Mutating an antibody against a DUF3820 family protein

The surface covered by the binder was mostly helical, with a loop at the target's amino terminus, and it mixed hydrophobic side chains with acidic and basic ones. The target was a DUF3820 family protein from Bacteroidota, possibly a single domain of it, and the binder was an antibody Fv. All structures and binding effects here were predicted by computer, not measured.

Target sequence: MDFDPREQLLKLAHAKMPFGKYEGRFLVDLPEYYVIWLKNNRLPQGLLGRQILEVYELKLNGMESILRELRSRYRKP

Starting design: VH: EVQLVESGGGLVKPGGSLKLSCAASGFSVGNRWMSWVRQSPEKRLEWVAEVDPGGGNKYYPDTLTGRFTISRDNAKNTLYLEMTSLRSEDTAMYYCASQLLILYYWGQGTLVTVSA VL: DIVMTQSPSSLAVSVGEKVTMSCRSSQSLLSSNGKFNYLAWFQQKPGQSPKMLIYWADLRLSGVPDRFTGSGSGTDFTLTISSVQAEDLAVYYCKQSKSGNTFGGGTKLEIK

Modelled complex:
Amino acid sequence: MDFDPREQLLKLAHAKMPFGKYEGRFLVDLPEYYVIWLKNNRLPQGLLGRQILEVYELKLNGMESILRELRSRYRKP
Amino acid sequence: EVQLVESGGGLVKPGGSLKLSCAASGFSVGNRWMSWVRQSPEKRLEWVAEVDPGGGNKYYPDTLTGRFTISRDNAKNTLYLEMTSLRSEDTAMYYCASQLLILYYWGQGTLVTVSA
Amino acid sequence: DIVMTQSPSSLAVSVGEKVTMSCRSSQSLLSSNGKFNYLAWFQQKPGQSPKMLIYWADLRLSGVPDRFTGSGSGTDFTLTISSVQAEDLAVYYCKQSKSGNTFGGGTKLEIK
């Protein structure tokens, strides 16, 4: 039950797509059209689905570089 | 488009009560920490309530515990702040905030004035 | 509760000048593993809601000009604007998020 947003940011920065066309790619590096398609058609349940929605909203707000900066500055948790 | 719209503010006498609402649109509040933040006429900012996505964990500053209650109705996509035993120092603009990781989306606020 | 103290309460400078403002917490804002400071800086321009500039003491959000620099650790933090611009007219707040959420009293920056 540990949904502290402060702790989730670094986790998201290192999260990777576990399946599909872009398997192994960091979620932030998924193409926008693919993130939109997952959101609208095949949104995974659980943590992955939440992370995809977070990536979508960061991309929409022009803030996805936050994840790339954290990934380069900090090791995977 | 993501929007947060506060309502329920107004003029109330000391000792009175008010219930604020915050309607969210363009996103679901169900996975978000939600908060109320107020700004006094002197421009001091204070985080007055915070609630986790499930509604089970609520946090208040020590000075406000017992007088303010945050609650959420995820089915209506709405956040609430119930304020009781209001005092003149509670006069402020009350903002609703939704948390995306460390980022906050703020509404435009609803004014609460506590005056005799 | 963690108390946040900002200084100065206000200052006025000319465009191009360097500005430094302080934020002190009553308790250490370091995470338990010692790697993060739970300190953020917000800018509030007249008539607007506050906007985050810097998180975790020194990480600049996307779109924030590089003239804004956060520094410090533990209990003592600084926001520096290396060359003030006219659009930097605002009140600047620090906020801790280690235990609850507490804002400092703010520093009002005026442009001469």

Residues were numbered sequentially along each chain, not by an antibody convention. Binder residues are labelled heavy-chain or light-chain; all others belong to the target. The starting design could not be placed reliably on the target, so its contacts were unknown.

Round 1. Light-chain lysine 35, in CDR-L1, was mutated to leucine. Following this mutation, predicted binding was essentially unaltered. The leucine lay against Tyr74, a reasonable hydrophobic pairing, but that was apparently not enough, and the starting design was kept.

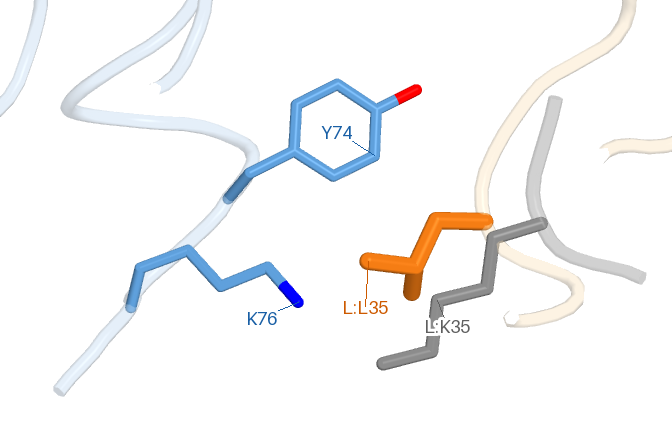
Light-chain lysine 35 to leucine near Tyr74 and Lys76, with the old side chain gray, the new one orange and target residues blue. Only one of the repeated predictions is pictured each time, with dashes for its possible hydrogen bonds; only those that persist from model to model count as bonds in the text.

Round 2. Heavy-chain leucine 103, in CDR-H3, was mutated to glycine. With the starting design as the baseline, this lowered predicted affinity. No dependable pose emerged to explain why, although glycine removes a hydrophobic side chain and makes a loop more flexible.

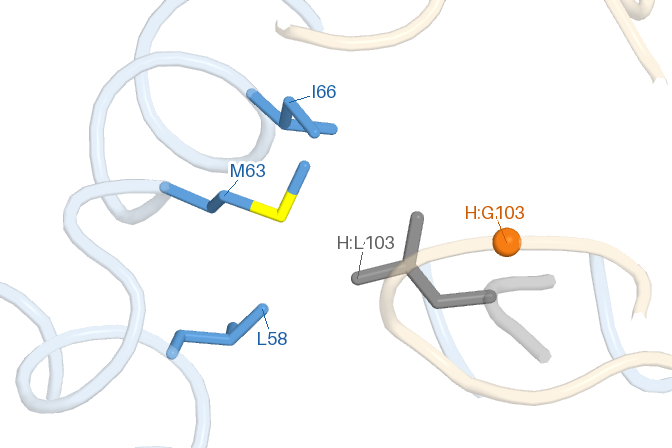
Heavy-chain leucine 103 to glycine, with Leu58, Met63 and Ile66.

Round 3. Heavy-chain arginine 32 (CDR-H1) was mutated to leucine, heavy-chain leucine 103 to phenylalanine, and light-chain tyrosine 55 (framework) to histidine. Engineered into the starting design, these mutations loosened predicted binding. The pose remained uncertain, and no single change could be blamed.

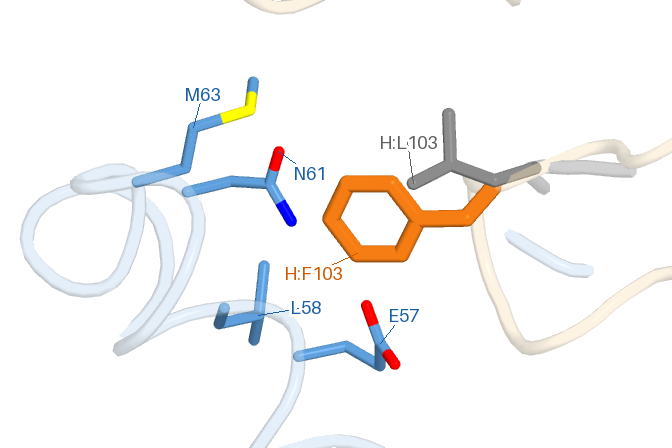
Heavy-chain leucine 103 to phenylalanine, with Glu57, Leu58, Asn61 and Met63, the old binder laid onto the new pose.

Round 4. Heavy-chain asparagine 31 (CDR-H1) was mutated to glutamate, heavy-chain leucine 100 (CDR-H3) to phenylalanine, and light-chain asparagine 33 (CDR-L1) to aspartate. Introducing all three greatly increased predicted affinity, and this became the best design so far. The phenylalanine rested on Glu54, Glu57 and Leu58, while neither new acid made a steady contact. A broad ring could plausibly cover the leucine and the glutamates' carbon stems, though its contribution was not isolated.

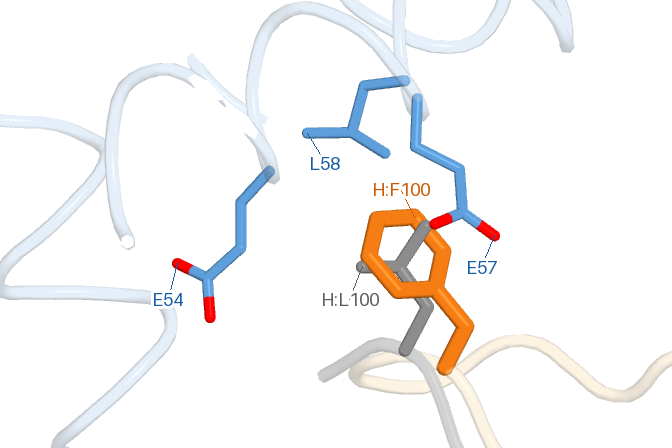
Heavy-chain leucine 100 to phenylalanine, with Glu54, Glu57 and Leu58.

Round 5. Heavy-chain leucine 101, which packed against Leu9 and Leu58, was mutated to aspartate. Light-chain tyrosine 55, grazing Ile66 and Leu70, became tryptophan, and light-chain leucine 59 (CDR-L2), against Glu69 and Arg73, became arginine. According to the prediction, the binder was far worse at holding the target. It no longer had a reliable pose. Burying a charge between leucines was one likely cost, and putting arginine beside Arg73 perhaps another.

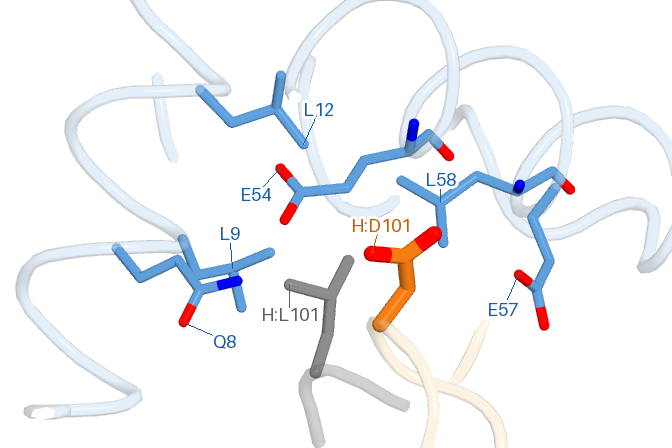
Heavy-chain leucine 101 to aspartate, with Gln8, Leu9, Leu12, Glu54, Glu57 and Leu58, the variant laid onto the earlier design's pose.

Round 6. Heavy-chain isoleucine 102, against Leu9, was mutated to proline. Heavy-chain tyrosine 105, which touched and hydrogen-bonded to Glu57 and Asn61, became arginine, and light-chain phenylalanine 36, against Leu10 and Tyr74, became isoleucine. When these were introduced, the modelled complex was much weaker. Its pose was uncertain; proline may have distorted CDR-H3, but three contacting residues had changed at once.

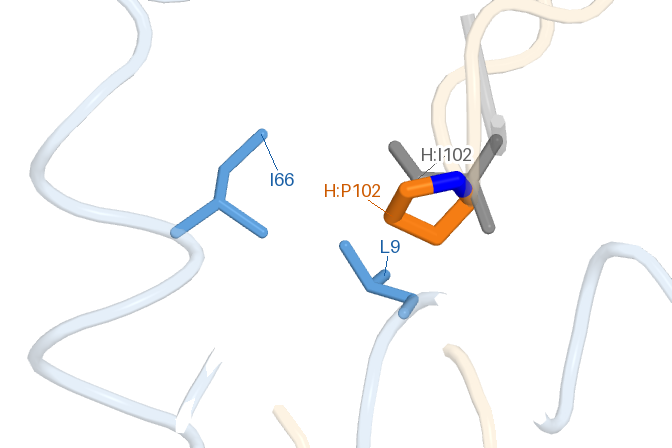
Heavy-chain isoleucine 102 to proline, with Leu9 and Ile66.

Round 7. Heavy-chain phenylalanine 100, on Glu54, Glu57 and Leu58, was mutated to glutamate. Heavy-chain tyrosine 105, the partner of Glu57 and Asn61, again became arginine, and light-chain tyrosine 55, near Ile66 and Leu70, tryptophan. Following these mutations, predicted binding was sharply reduced. The binder could not be placed with confidence. Repulsion from the two target glutamates was plausible, though the other mutations had also appeared in poor variants.

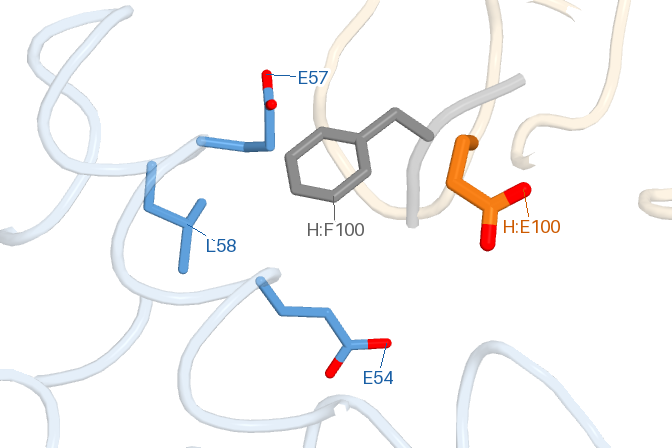
Heavy-chain phenylalanine 100 to glutamate, with Glu54, Glu57 and Leu58.

Round 8. Light-chain phenylalanine 36, against Leu10 and Tyr74, and light-chain serine 62 (CDR-L2), which touched Met63 and hydrogen-bonded to Ser65, were both mutated to leucine. Relative to the best design so far, the pair lowered predicted affinity. Light-chain Leu36 kept only Tyr74, and light-chain Leu62 merely brushed Gly62, Met63 and Ser65. Leucine has no hydroxyl, so the lost hydrogen bond may have mattered.

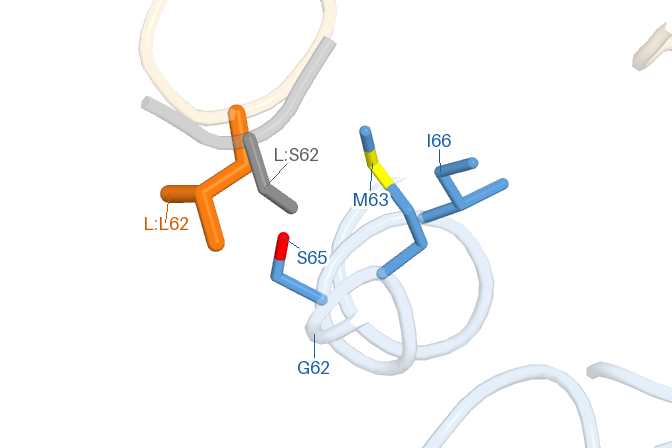
Light-chain serine 62 to leucine, with Gly62, Met63, Ser65 and Ile66.

Round 9. Heavy-chain tyrosine 105, bonded to Glu57 and Asn61, was mutated to tryptophan, and light-chain phenylalanine 36, on Leu10 and Tyr74, to aspartate. Engineered into the best design so far, these roughly preserved predicted binding and were not kept. The tryptophan still hydrogen-bonded to Glu57 and packed against Asn61. The aspartate formed salt bridges with Arg6 and Arg73 and a hydrogen bond with Tyr74, so polar gains may have offset lost packing.

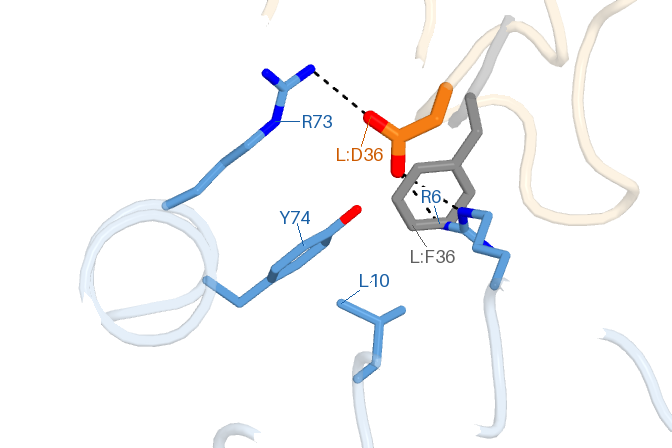
Light-chain phenylalanine 36 to aspartate, with Arg6, Leu10, Arg73 and Tyr74.

Round 10. Heavy-chain glycine 30 (CDR-H1), which had no steady contact, was mutated to asparagine, and light-chain phenylalanine 36, on Leu10 and Tyr74, to leucine. Introducing the pair increased predicted affinity, and both were carried forward. The asparagine made no steady contact either. The leucine kept Tyr74, while light-chain Trp56 now reached Leu10, perhaps using the vacated space. Neither mutation was isolated, but the result pointed to light-chain position 62 as the liability in round 8.

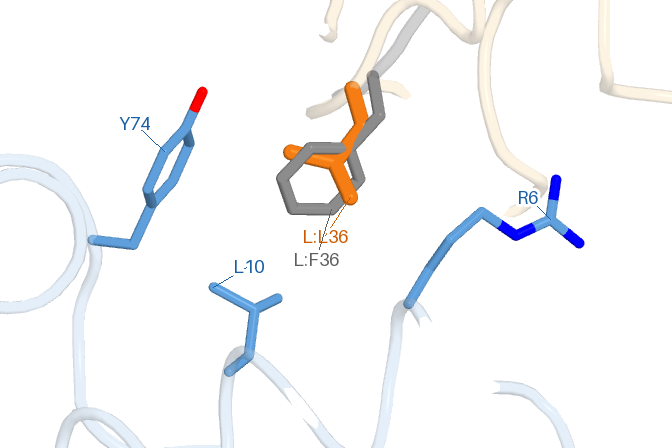
Light-chain phenylalanine 36 to leucine, with Arg6, Leu10 and Tyr74.

Round 11. Heavy-chain glutamine 99 (CDR-H3), which lay against Pro5, was mutated to leucine. According to the prediction, this alone made the binder far worse at holding the target. The leucine packed on Phe3 instead. That exchange hardly explained so large a loss, but glutamine's amide can form hydrogen bonds that leucine cannot.

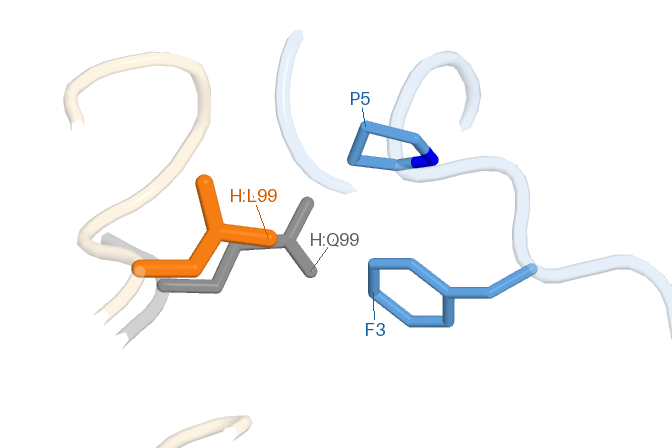
Heavy-chain glutamine 99 to leucine, with Phe3 and Pro5.

Round 12. Light-chain aspartate 58, salt-bridged to Arg73, was mutated to glutamate. Light-chain leucine 59, against Glu69 and Arg73, became valine, and light-chain arginine 60, just touching Glu69, became glycine. When these were introduced, the predicted complex was much weaker. No reliable pose remained. Two changes were conservative, but a longer acid, a shorter hydrophobe and a flexible glycine may together have spoiled the fit of CDR-L2.

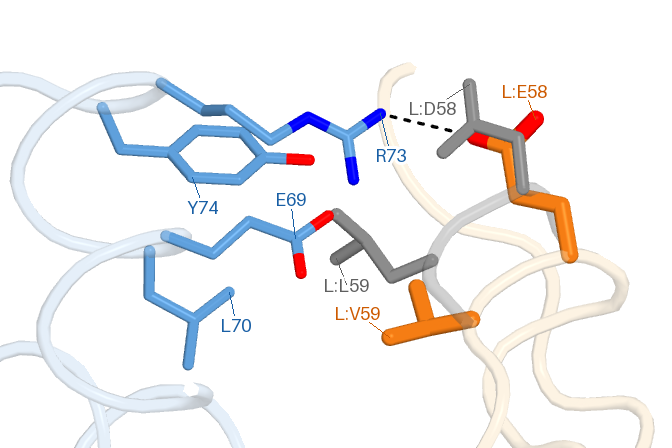
Light-chain leucine 59 to valine and aspartate 58 to glutamate, with Glu69, Leu70, Arg73 and Tyr74.

Round 13. Light-chain lysine 35, which only grazed Tyr74, was again mutated to leucine. Following this mutation, predicted binding was enhanced, and it was carried forward. The leucine lightly touched Arg6 and Tyr74, and removing a positive charge near Arg6 may have helped. Elsewhere, heavy-chain Trp33 and Glu50 gained packing on Phe3, and heavy-chain Tyr59 on Met1, although heavy-chain Trp33 lost a hydrogen bond to the Phe3 backbone. The contrast with round 1 suggested that the benefit depended on the intervening mutations.

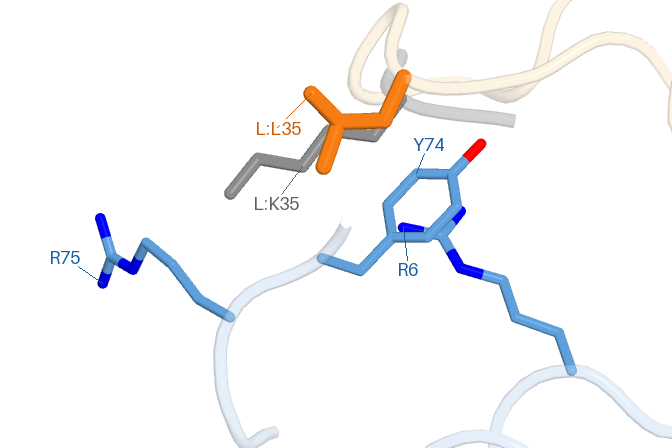
Light-chain lysine 35 to leucine, with Arg6, Tyr74 and Arg75.

Round 14. Light-chain tyrosine 38 (CDR-L1), against Asp4, was mutated to proline, and light-chain glycine 100 (CDR-L3), brushing Met1 and Phe3, to aspartate. Against the best design so far, these greatly lowered predicted affinity. Neither new residue held a steady contact, and heavy-chain Glu50 and Tyr59 lost their packing on the target's amino terminus. The changes probably disturbed the seat for that loop.

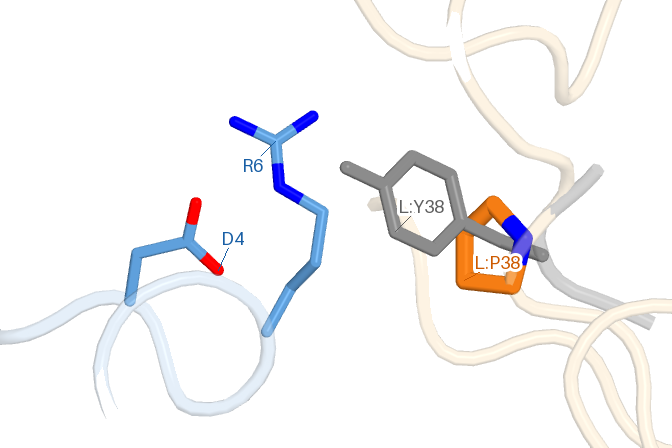
Light-chain tyrosine 38 to proline, with Asp4 and Arg6.

Round 15. Heavy-chain isoleucine 102, on Pro5 and Leu9, was mutated to threonine, and light-chain serine 62, touching Met63 and bonded to Ser65, to isoleucine. Engineered into the best design so far, these markedly loosened predicted binding. The pose became uncertain. Either a hydroxyl added at a hydrophobic contact or one removed from a polar contact could have been responsible.

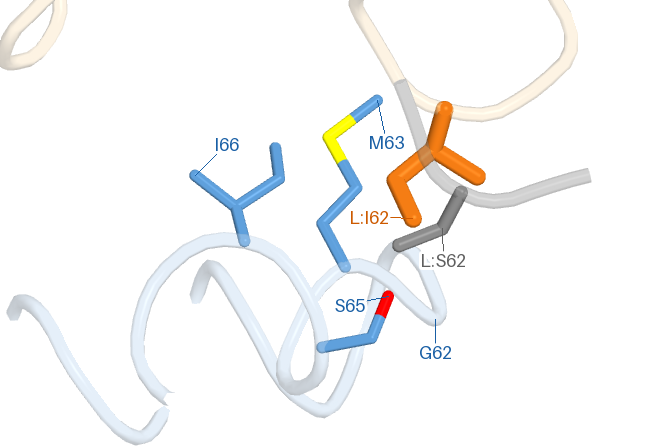
Light-chain serine 62 to isoleucine, with Gly62, Met63, Ser65 and Ile66.

Round 16. Heavy-chain tyrosine 105, hydrogen-bonded to Glu57 and Asn61, was mutated to serine, and light-chain asparagine 101 (CDR-L3), barely reaching Phe3, to aspartate. Introducing both greatly decreased predicted affinity. No trustworthy pose was found. Serine was probably too short to replace the ring, as tryptophan had done, though the added acid may have contributed.

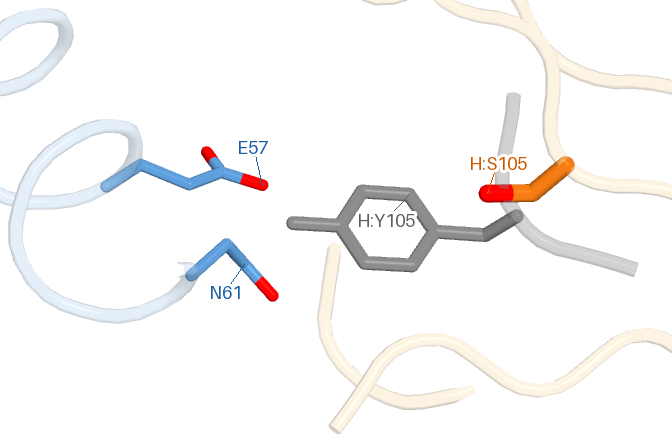
Heavy-chain tyrosine 105 to serine, with Glu57 and Asn61.

The best design overall came from round 13. It had a confidently modelled interface and was predicted to bind far better than the start. It carried heavy-chain Asn30, Glu31 and Phe100, and light-chain Asp33, Leu35 and Leu36.

Final design: VH: EVQLVESGGGLVKPGGSLKLSCAASGFSVNERWMSWVRQSPEKRLEWVAEVDPGGGNKYYPDTLTGRFTISRDNAKNTLYLEMTSLRSEDTAMYYCASQFLILYYWGQGTLVTVSA VL: DIVMTQSPSSLAVSVGEKVTMSCRSSQSLLSSDGLLNYLAWFQQKPGQSPKMLIYWADLRLSGVPDRFTGSGSGTDFTLTISSVQAEDLAVYYCKQSKSGNTFGGGTKLEIK

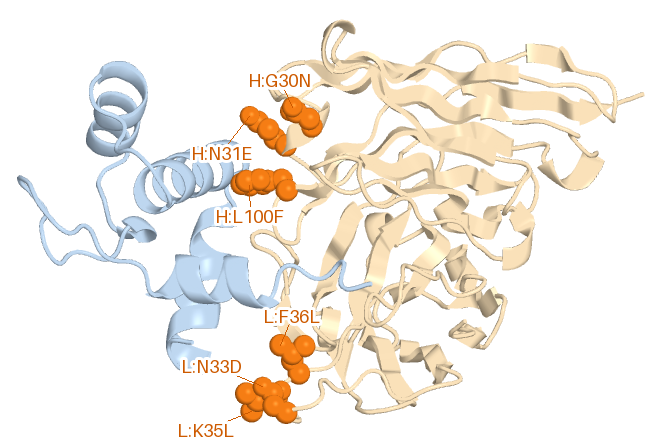
The whole final complex, with the target pale blue, the binder pale orange and side chains that differ from the start as orange spheres.

The predictions favored a hydrophobic CDR-H3: heavy-chain Phe100 over Glu54, Glu57 and Leu58, heavy-chain Leu101 and Ile102 on Leu9, and heavy-chain Leu103 on Met63. Beside it, they favored a hydrogen-bonding aromatic at heavy-chain position 105, and glutamine at heavy-chain position 99, which in the final model bonded to the Phe3 backbone. Heavy-chain Trp33 and Tyr59 packed on that same target residue.

Light-chain Trp56 made the broadest contact, spanning Asp4, Arg6, Leu9, Leu10, Leu70 and Tyr74, with light-chain Tyr38 also on Asp4. Opposite charges paired up around this core: light-chain Asp33 with Arg6, light-chain Asp58 with Arg73, and heavy-chain Arg32 with Glu57. The predictions also favored leucines at light-chain positions 35 and 36 and a small hydroxyl-bearing side chain at light-chain position 62, facing Ser65. They disfavored charged or polar replacements in the hydrophobic stretch of CDR-H3, prolines at contacting positions, and hydrophobes in place of hydrogen-bonding residues, although most of that evidence came from combined mutations.